User: The target is the Fe2OG dioxygenase domain of imqE, a 2-oxoglutarate-dependent dioxygenase from Aspergillus flavus.

Target sequence: DGSELRLLHYPEIPAAELRTGDTARIWPHTDFGLITLLFQDGVGGLEVEDPLQQGHYIEVAREQPYEMIVNVSATFERWMNGVIKAAVHRVNITPEGKHVEDAVVPERWSAAYFFKA

Starting minibinder: NRKKEILIEILRLLESKVARLGESDDSPPLRAYRSSLAEARRALESSSGDEAVRPLLEFFRRQQAISERARAASASGGAKFRIIFLMYFSDNQ

Folding the sequences together gives this model.
């Protein structure tokens, strides 16, 4: 059993640096393993790709103090014969950082539990 | 087989996490998640052969609906928690 709990920290960064596209908090990906249990803070920026519009992302904002995100992996997708698809996701600039020229994107914390067989 | 056993373990993990969340919030959405997970696990335990995947598919389809109801309840400020499933179905139902 290779399950792992990880604490993830993204330091604050000027929004302008993220707007260039050369730097990202987390680039688009699907998870390894089987299932990830993710707990994020309230800063924002977690987005999931709309499966009907490639390249279009929808924010998964924390709206309650106790939120658990269940994220399926490519391996799990294969085990389900492709009927359930893993969602491509990323951590991107926050909504405020998109609009405010001099914005600073605050530091962000999350905890991820990676379940592996 | 081994895949079936691992899938049962995943459902038990989810049941455990939902139970922990319920220690501070035993709302209707949380109860719905818990009962649906238990139902799926029992169905999977009794399944055999090529039918092992079907109970899981039914569970995940149900969870999308539960999660959307929980999201709406959260927006009103009544619920203290929610579970969000980051996945989609190939035909989008």
């Amino acid at each position: 059993d290779g399950s792992e709990l990880r604490l993830l920290h993204y330091p604050e960064i000027p929004a302008a640096e993220l707007r260039t596209g050369d730097t990202a908090r987390i680039w688009p990906h699907t998870d390894f393993g089987l299932i990830t249990l993710l707990f994020q803070d309230g800063v924002g920026g977690l987005e999931v790709e709309d499966p009907l519009q490639q390249g279009h992302y929808i924010e998964v904002a924390r709206e309650q103090p106790y939120e658990m995100i269940v994220n399926v992996s490519a391996t799990f997708e294969r085990w389900m014969n492709g009927v359930i698809k893993a969602a491509v996701h990323r951590v991107n600039i926050t909504p405020e950082g998109k609009h405010v020229e001099d914005a600073v994107v605050p530091e962000r914390w999350s905890a991820a539990y990676f379940f592996k067989a | 087989n081994r895949k079936k056993e691992i899938l049962i373990e995943i459902l038990r993990l989810l049941e455990s996490k939902v139970a922990r969340l319920g220690e501070s919030d035993d709302s209707p959405p949380l109860r719905a998640y818990r009962s649906s997970l238990a139902e799926a696990r029992r169905a999977l335990e009794s399944s055999s052969g090529d039918e092992a995947v079907r109970p899981l598919l039914e569970f995940f389809r149900r969870q999308q609906a539960i999660s959307e109801r929980a999201r709406a309840a959260s927006a009103s400020g009544g619920a203290k928690f929610r579970i969000i499933f980051l996945m989609y179905f190939s035909d989008n139902q």

Advisor: Every verdict on binding comes from a predicted interface score, and the structures too are computed rather than measured.

User: How does a candidate fare that changes binder phenylalanine 85 to glutamine and phenylalanine 89 to glutamate?

Advisor: It is inferior by the score, so the starting design remains the template. Binder Phe85 rests on target Val70, and Phe89 on target Val83 and Ile84. The candidate cannot be placed reliably. Polar groups probably suit these hydrophobic patches poorly, though neither substitution can be blamed alone.

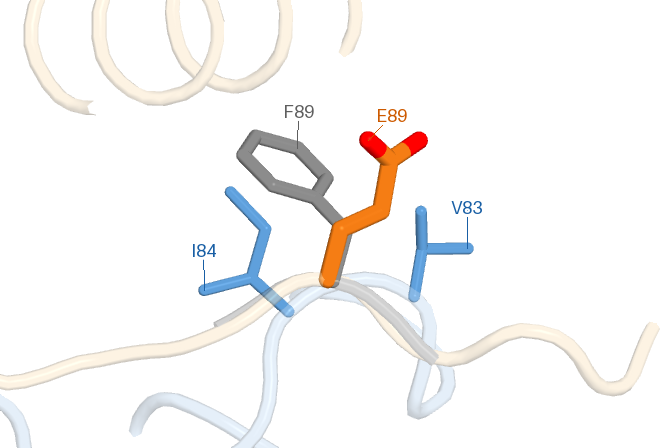
Phenylalanine 89 to glutamate, with the old side chain gray, the new one orange, and target Val83 and Ile84 blue. Each close-up shows one of several predicted models, with close polar atoms joined by dashes; the text counts only contacts that most of the models share.

User: What about lysine 80 to glutamine?

Advisor: The calculation disfavors it. Binder Lys80 sits in a loop and only grazes target Gln64, Pro65 and Tyr66. The candidate has no dependable predicted arrangement, and such light contacts do not explain the decline.

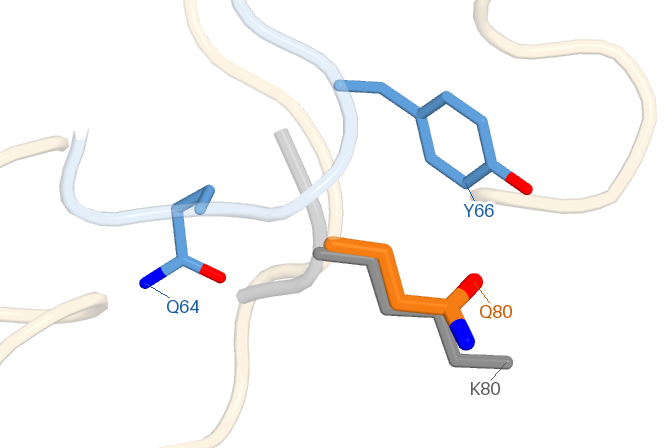
Lysine 80 to glutamine, near target Gln64 and Tyr66.

User: And phenylalanine 89 to tyrosine?

Advisor: Tyrosine is inferior by the score. The original ring, in the binder's second strand, lies against target Val83 and Ile84. An added hydroxyl may be hard to accommodate there, but the new complex is too uncertain to show that.

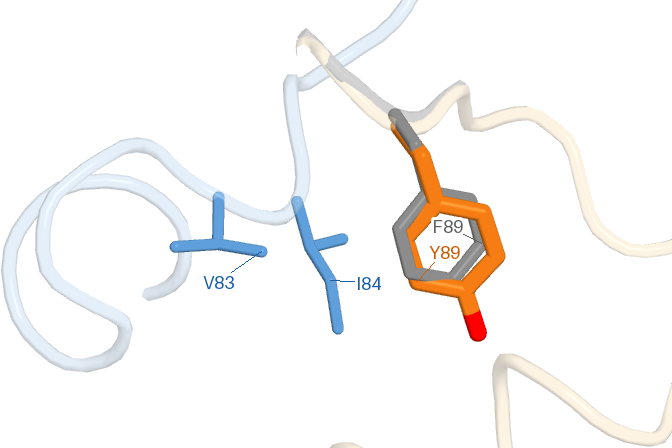
Phenylalanine 89 to tyrosine, beside target Val83 and Ile84.

User: What happens with arginine 82 to lysine?

Advisor: It is disfavored by the calculation. Arg82, in the binder's first strand, forms salt bridges with target Glu63 and Glu67 and a hydrogen bond to the Ala61 backbone, while its own backbone pairs with target Tyr66 and Met68. Lysine yields no reliable placement. It keeps the charge, but probably cannot reach as many partners as arginine's broad guanidinium group.

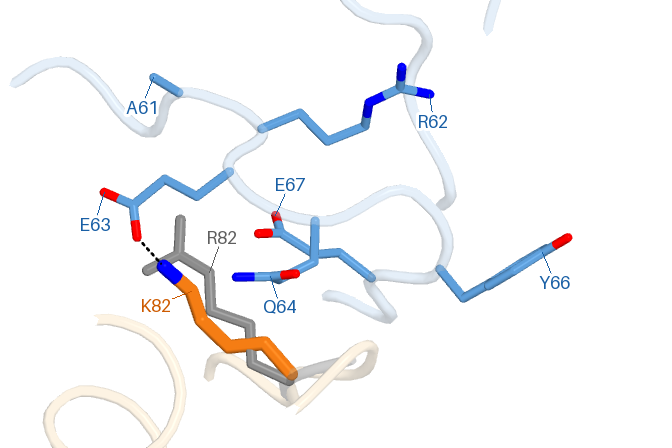
Arginine 82 to lysine, with target Ala61, Glu63, Tyr66 and Glu67.

User: How about isoleucine 6 to glutamate?

Advisor: That candidate is far inferior by the score. Ile6, in the binder's first helix, nestles against target Trp79 and Ala117. With glutamate the binding mode is unresolved, plausibly because burying a charge on this nonpolar surface is costly.

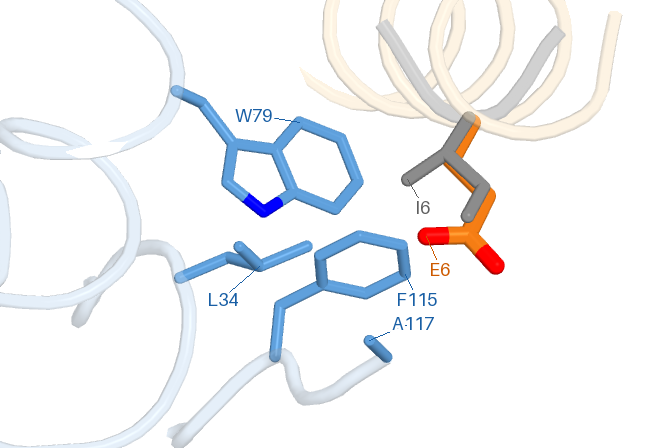
Isoleucine 6 to glutamate, among target Leu34, Trp79, Phe115 and Ala117.

User: What does methionine 87 to glycine do?

Advisor: The calculation disfavors it. Met87 reaches from the binder's second strand to target Val72 and Ile84. Glycine removes that side chain and may also loosen the strand, although no trustworthy structure emerges to confirm this.

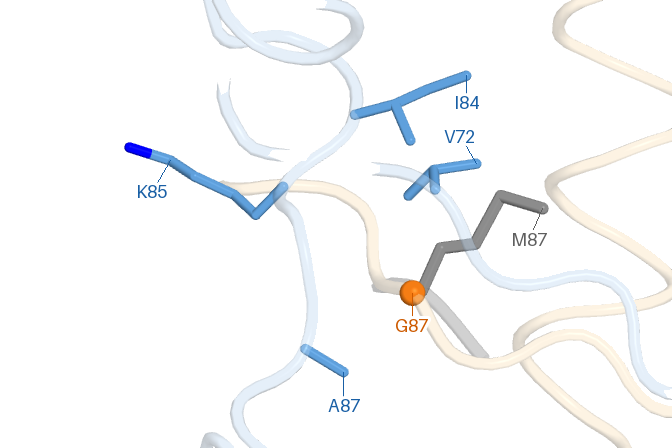
Methionine 87 to glycine, near target Val72 and Ile84.

User: And leucine 86 to tyrosine?

Advisor: By the score, it is inferior. Binder Leu86, between the strands, touches target Ile69 and Asn71 and shares a backbone hydrogen bond with Val70. The candidate's placement is uncertain; perhaps the long, rigid ring fits this spot less well than leucine.

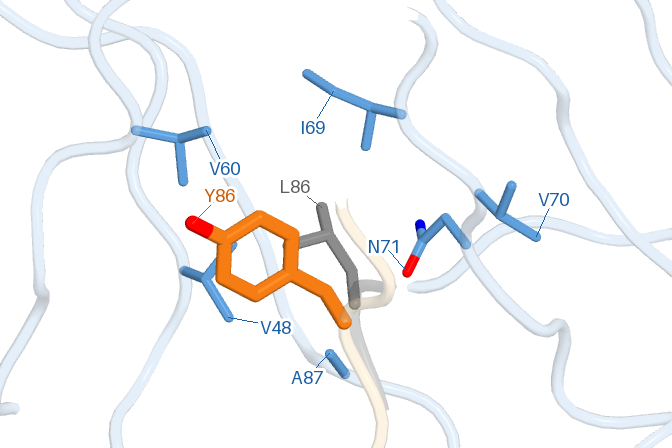
Leucine 86 to tyrosine, beside target Ile69, Val70 and Asn71.

User: What about valine 53 to isoleucine?

Advisor: It is superior by the score and becomes the template. Both side chains contact target Met80 from the binder's third helix, and isoleucine's extra carbon may fill the space more snugly. Elsewhere, target Gln64 gains contact with binder Arg82 and loses its hydrogen bond to the backbone of binder Ala79.

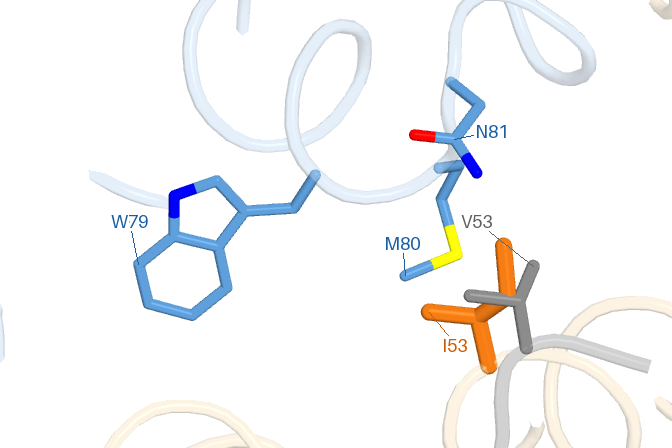
Valine 53 to isoleucine, near target Trp79, Met80 and Asn81.

User: On that template, how do lysine 17 to serine and phenylalanine 85 to valine fare together?

Advisor: The calculation strongly disfavors the pair. Binder Lys17 lies along target Leu37 and Met68, while binder Phe85 covers target Val70. Shortening both probably sacrifices packing, but the candidate has no credible placement, and the two effects cannot be separated.

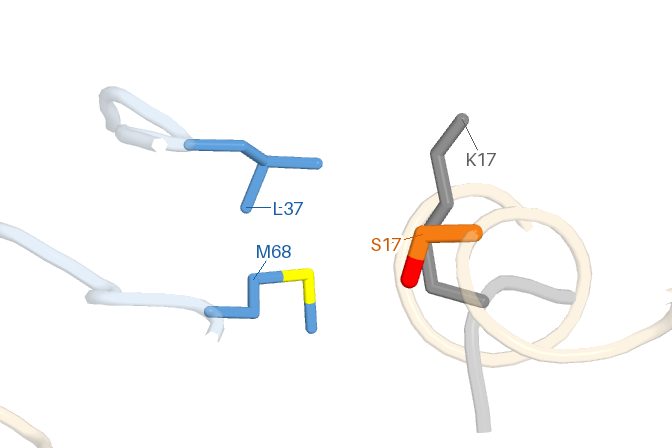
Lysine 17 to serine, beside target Leu37 and Met68.

User: What happens with methionine 87 to leucine?

Advisor: This candidate is inferior by the score. Leucine still meets target Val72 and Ile84. Binder Leu86 gains contact with target Val60, while binder Leu56 loses target Phe76. That loss may matter, since the partners at position 87 itself do not explain the result.

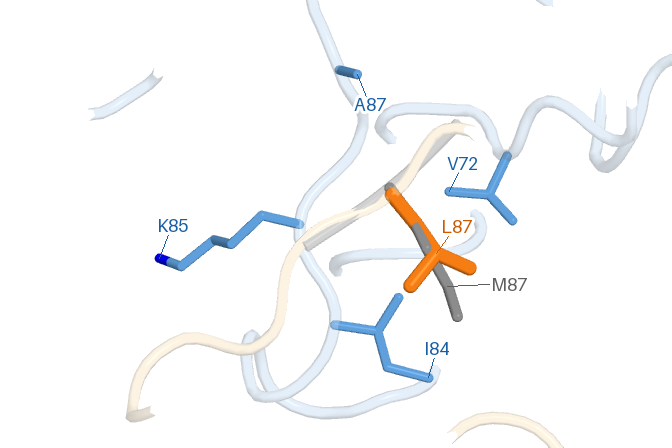
Methionine 87 to leucine, with target Val72 and Ile84.

User: And leucine 57 to histidine with arginine 61 to alanine?

Advisor: Together they are far inferior by the score, and the complex cannot be modelled with confidence. In the binder's third helix, Leu57 sits against target Met80, Val83 and Ile84, whereas Arg61 merely brushes Val83. Polar histidine in that hydrophobic cluster is the likelier cause, but neither substitution is tested alone.

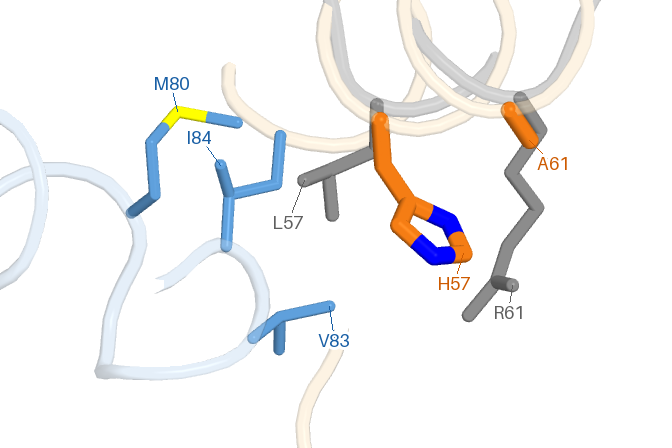
Leucine 57 to histidine and arginine 61 to alanine, near target Met80, Val83 and Ile84.

User: How about leucine 14 to tryptophan?

Advisor: It is disfavored by the calculation. Binder Leu14 only skims target Leu37, Met68 and Val70, whereas tryptophan presses against Ile35, Leu37, Val70 and Phe115. Contacts also appear elsewhere, but its first-helix neighbors Ile6, Leu7 and Ile10 lose target Ala117, Met80 and Ile35, respectively. The large ring seems to gain its contacts at their expense.

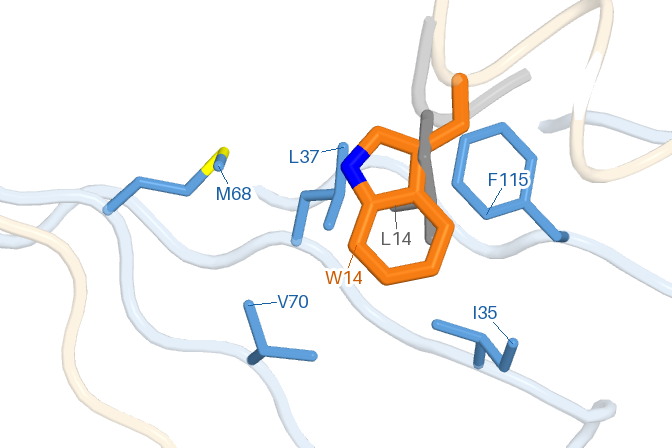
Leucine 14 to tryptophan, with the old binder overlaid on the new pose, among target Ile35, Leu37, Val70 and Phe115.

User: What about leucine 56 to methionine combined with methionine 87 to leucine?

Advisor: The calculation favors this pair, and both enter the template. Binder position 56 keeps target Phe76 and Met80, and position 87 keeps target Val72 and Ile84. Binder Leu21, Phe81 and Leu86 gain target Phe39, Met68 and Val60, respectively, although Arg82 loses its hydrogen bond to target Ala61.

Leu87 alone is inferior and costs the contact between binder position 56 and target Phe76. Flexible Met56 may compensate by preserving it, but its effect without Leu87 is unknown.

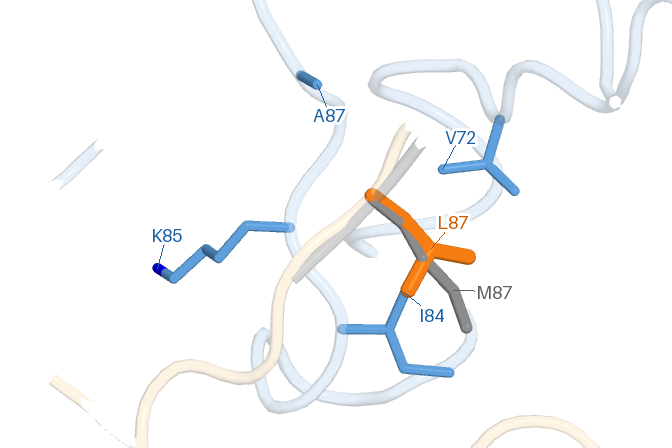
Methionine 87 to leucine, among target Val72, Ile84, Lys85 and Ala87.

User: How do glutamate 15 to glutamine and arginine 71 to alanine fare?

Advisor: The candidate is about level by the score, so the template stays. Binder position 15 has no lasting target contact in either form. Alanine removes the salt bridge from binder Arg71 to target Glu63, and binder Leu7 loses target Phe76. The bridge appears dispensable, perhaps because binder Arg82 also pairs with that glutamate.

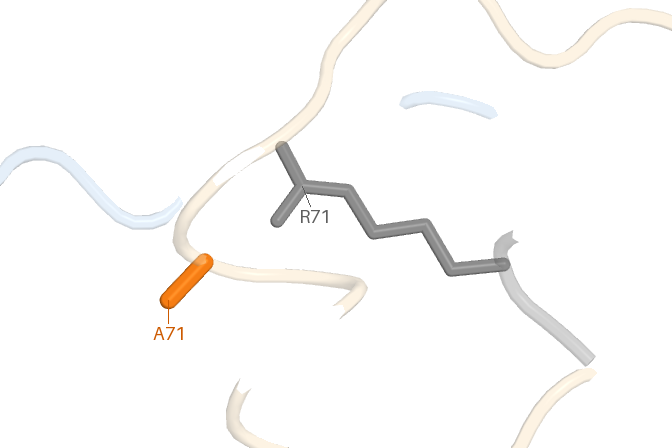
Arginine 71 to alanine, with the old binder overlaid on the new pose and no target residue close enough to draw.

User: And isoleucine 10 to phenylalanine with leucine 86 to valine?

Advisor: They are heavily disfavored by the calculation. Binder position 10 retains target Ile35 and Phe115. Val86 keeps the backbone bond to target Val70 but trades Val60, Ile69 and Asn71 for Val48. Binder Tyr88 gains target Val48 and Ala87, while binder Leu7, Leu13 and Lys17 lose target Met80, Leu37 and Met68, respectively. This suggests a less well seated first helix, and either substitution could contribute.

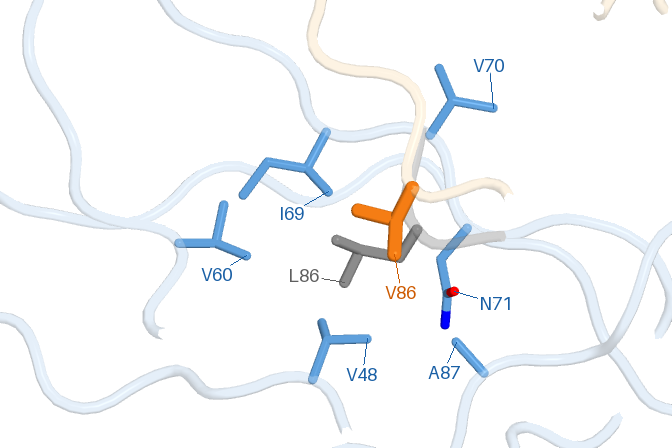
Leucine 86 to valine, among target Val48, Val60, Ile69, Val70 and Asn71.

User: What does lysine 17 to glutamine do?

Advisor: Glutamine is superior by the score and joins the template. Like lysine, it reaches from the first helix to target Leu37 and Met68, so the contacts alone do not explain the gain. A fairly long, neutral side chain may preserve packing without holding a charge beside hydrophobic residues.

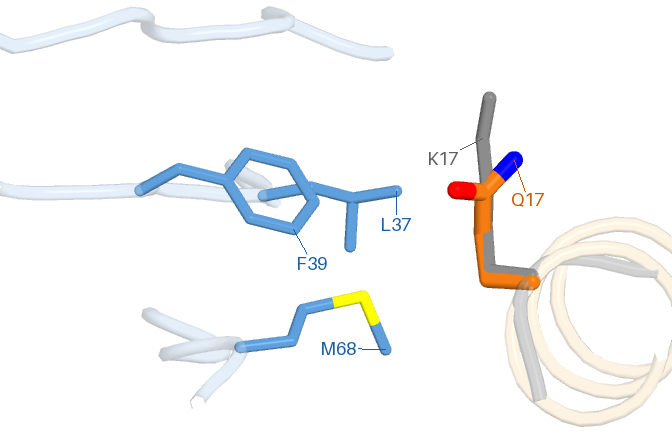
Lysine 17 to glutamine, beside target Leu37, Phe39 and Met68.

User: What about glutamate 5 to arginine?

Advisor: The calculation has no real preference, and the template is kept. Neither residue at this first-helix position steadily touches the target, which probably explains why reversing the charge matters little.

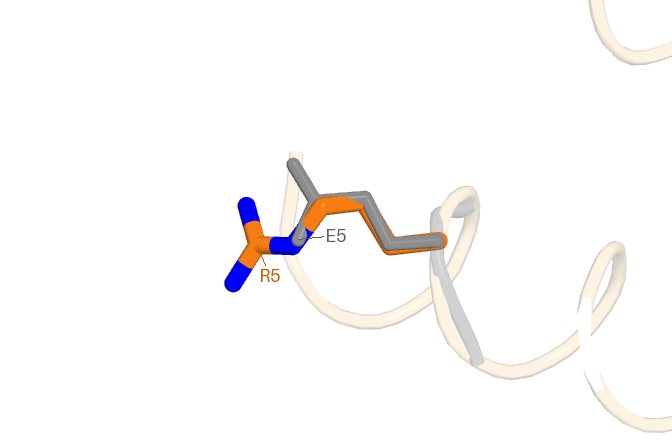
Glutamate 5 to arginine, with no target residue near enough to show.

User: And alanine 19 to phenylalanine?

Advisor: It is roughly equal by the score and is not carried forward. Like the alanine, the added ring on the first helix finds no stable partner on the target.

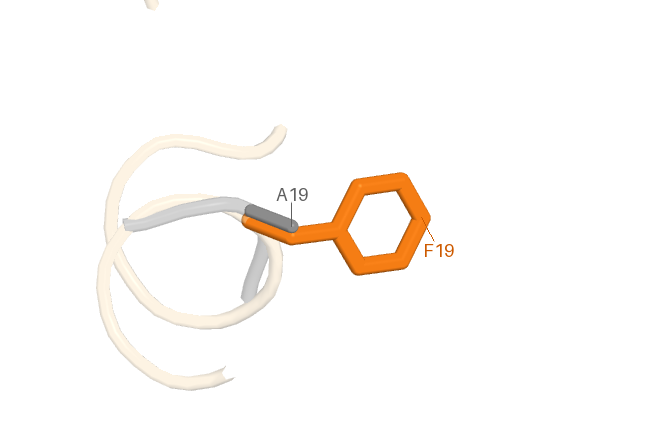
Alanine 19 to phenylalanine, with no target residue within drawing range.

User: How does lysine 3 to arginine fare?

Advisor: The score is essentially unchanged, so the template keeps Lys3. Both side chains lean on target Trp79, and either long, positively charged residue seems to suit that ring.

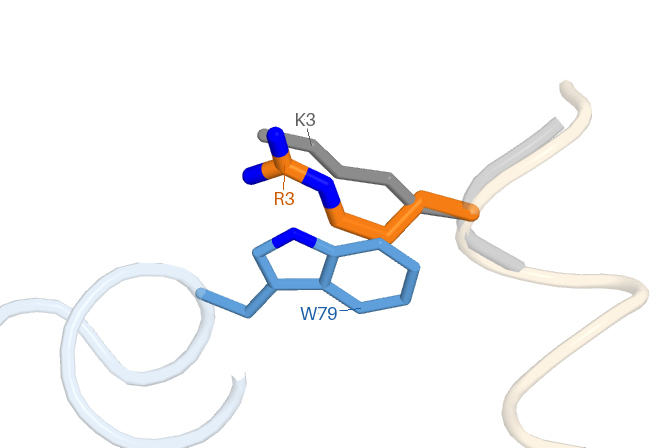
Lysine 3 to arginine, beside target Trp79.

User: Which design is best overall?

Advisor: It is the template carrying lysine 17 to glutamine, valine 53 to isoleucine, leucine 56 to methionine and methionine 87 to leucine. It is far superior to the start by the score, and its interface is confidently predicted.

Final sequence: NRKKEILIEILRLLESQVARLGESDDSPPLRAYRSSLAEARRALESSSGDEAIRPMLEFFRRQQAISERARAASASGGAKFRIIFLLYFSDNQ

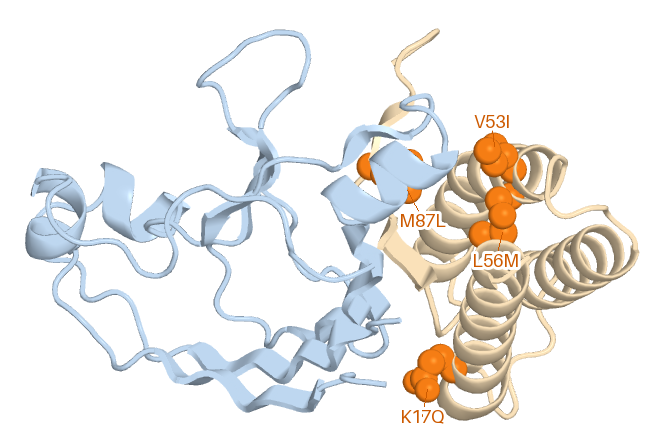
The whole final complex, with the target pale blue, the binder pale orange, and side chains that differ from the start as orange spheres.

User: What does this target want from a binder?

Advisor: The predictions favor closely fitted hydrophobic side chains on two helices. In the binder's first helix, Ile6, Leu7, Ile10 and Leu13 cover a target surface including Ile35, Leu37, Trp79 and Phe115, and neutral Gln17 suits target Leu37 and Met68. In the third, Ile53, Met56, Leu57 and Phe60 gather around target Phe76, Met80, Val83 and Ile84.

The favored design also pairs its backbone with the target's, using binder Arg82, Ile84 and Leu86 along target Tyr66, Met68 and Val70, and binder Tyr88 and Ser90 along target Lys85 and Val83. Here the predictions prefer arginine at binder position 82 for target Glu63 and Glu67, leucine at 86 and phenylalanine at 89. Leu87 is favored in company with Met56. Lys80 is worth keeping for unclear reasons, and probably Phe85, though it is only replaced in paired substitutions.

The calculations argue against adding polar or charged groups to the hydrophobic patches, removing the side chain at binder position 87, or introducing large rings at 14 and 86. They are largely indifferent to the substitutions at 3, 5, 15, 19 and 71. The predicted gains come from modest changes of shape or charge in residues that already touch the target.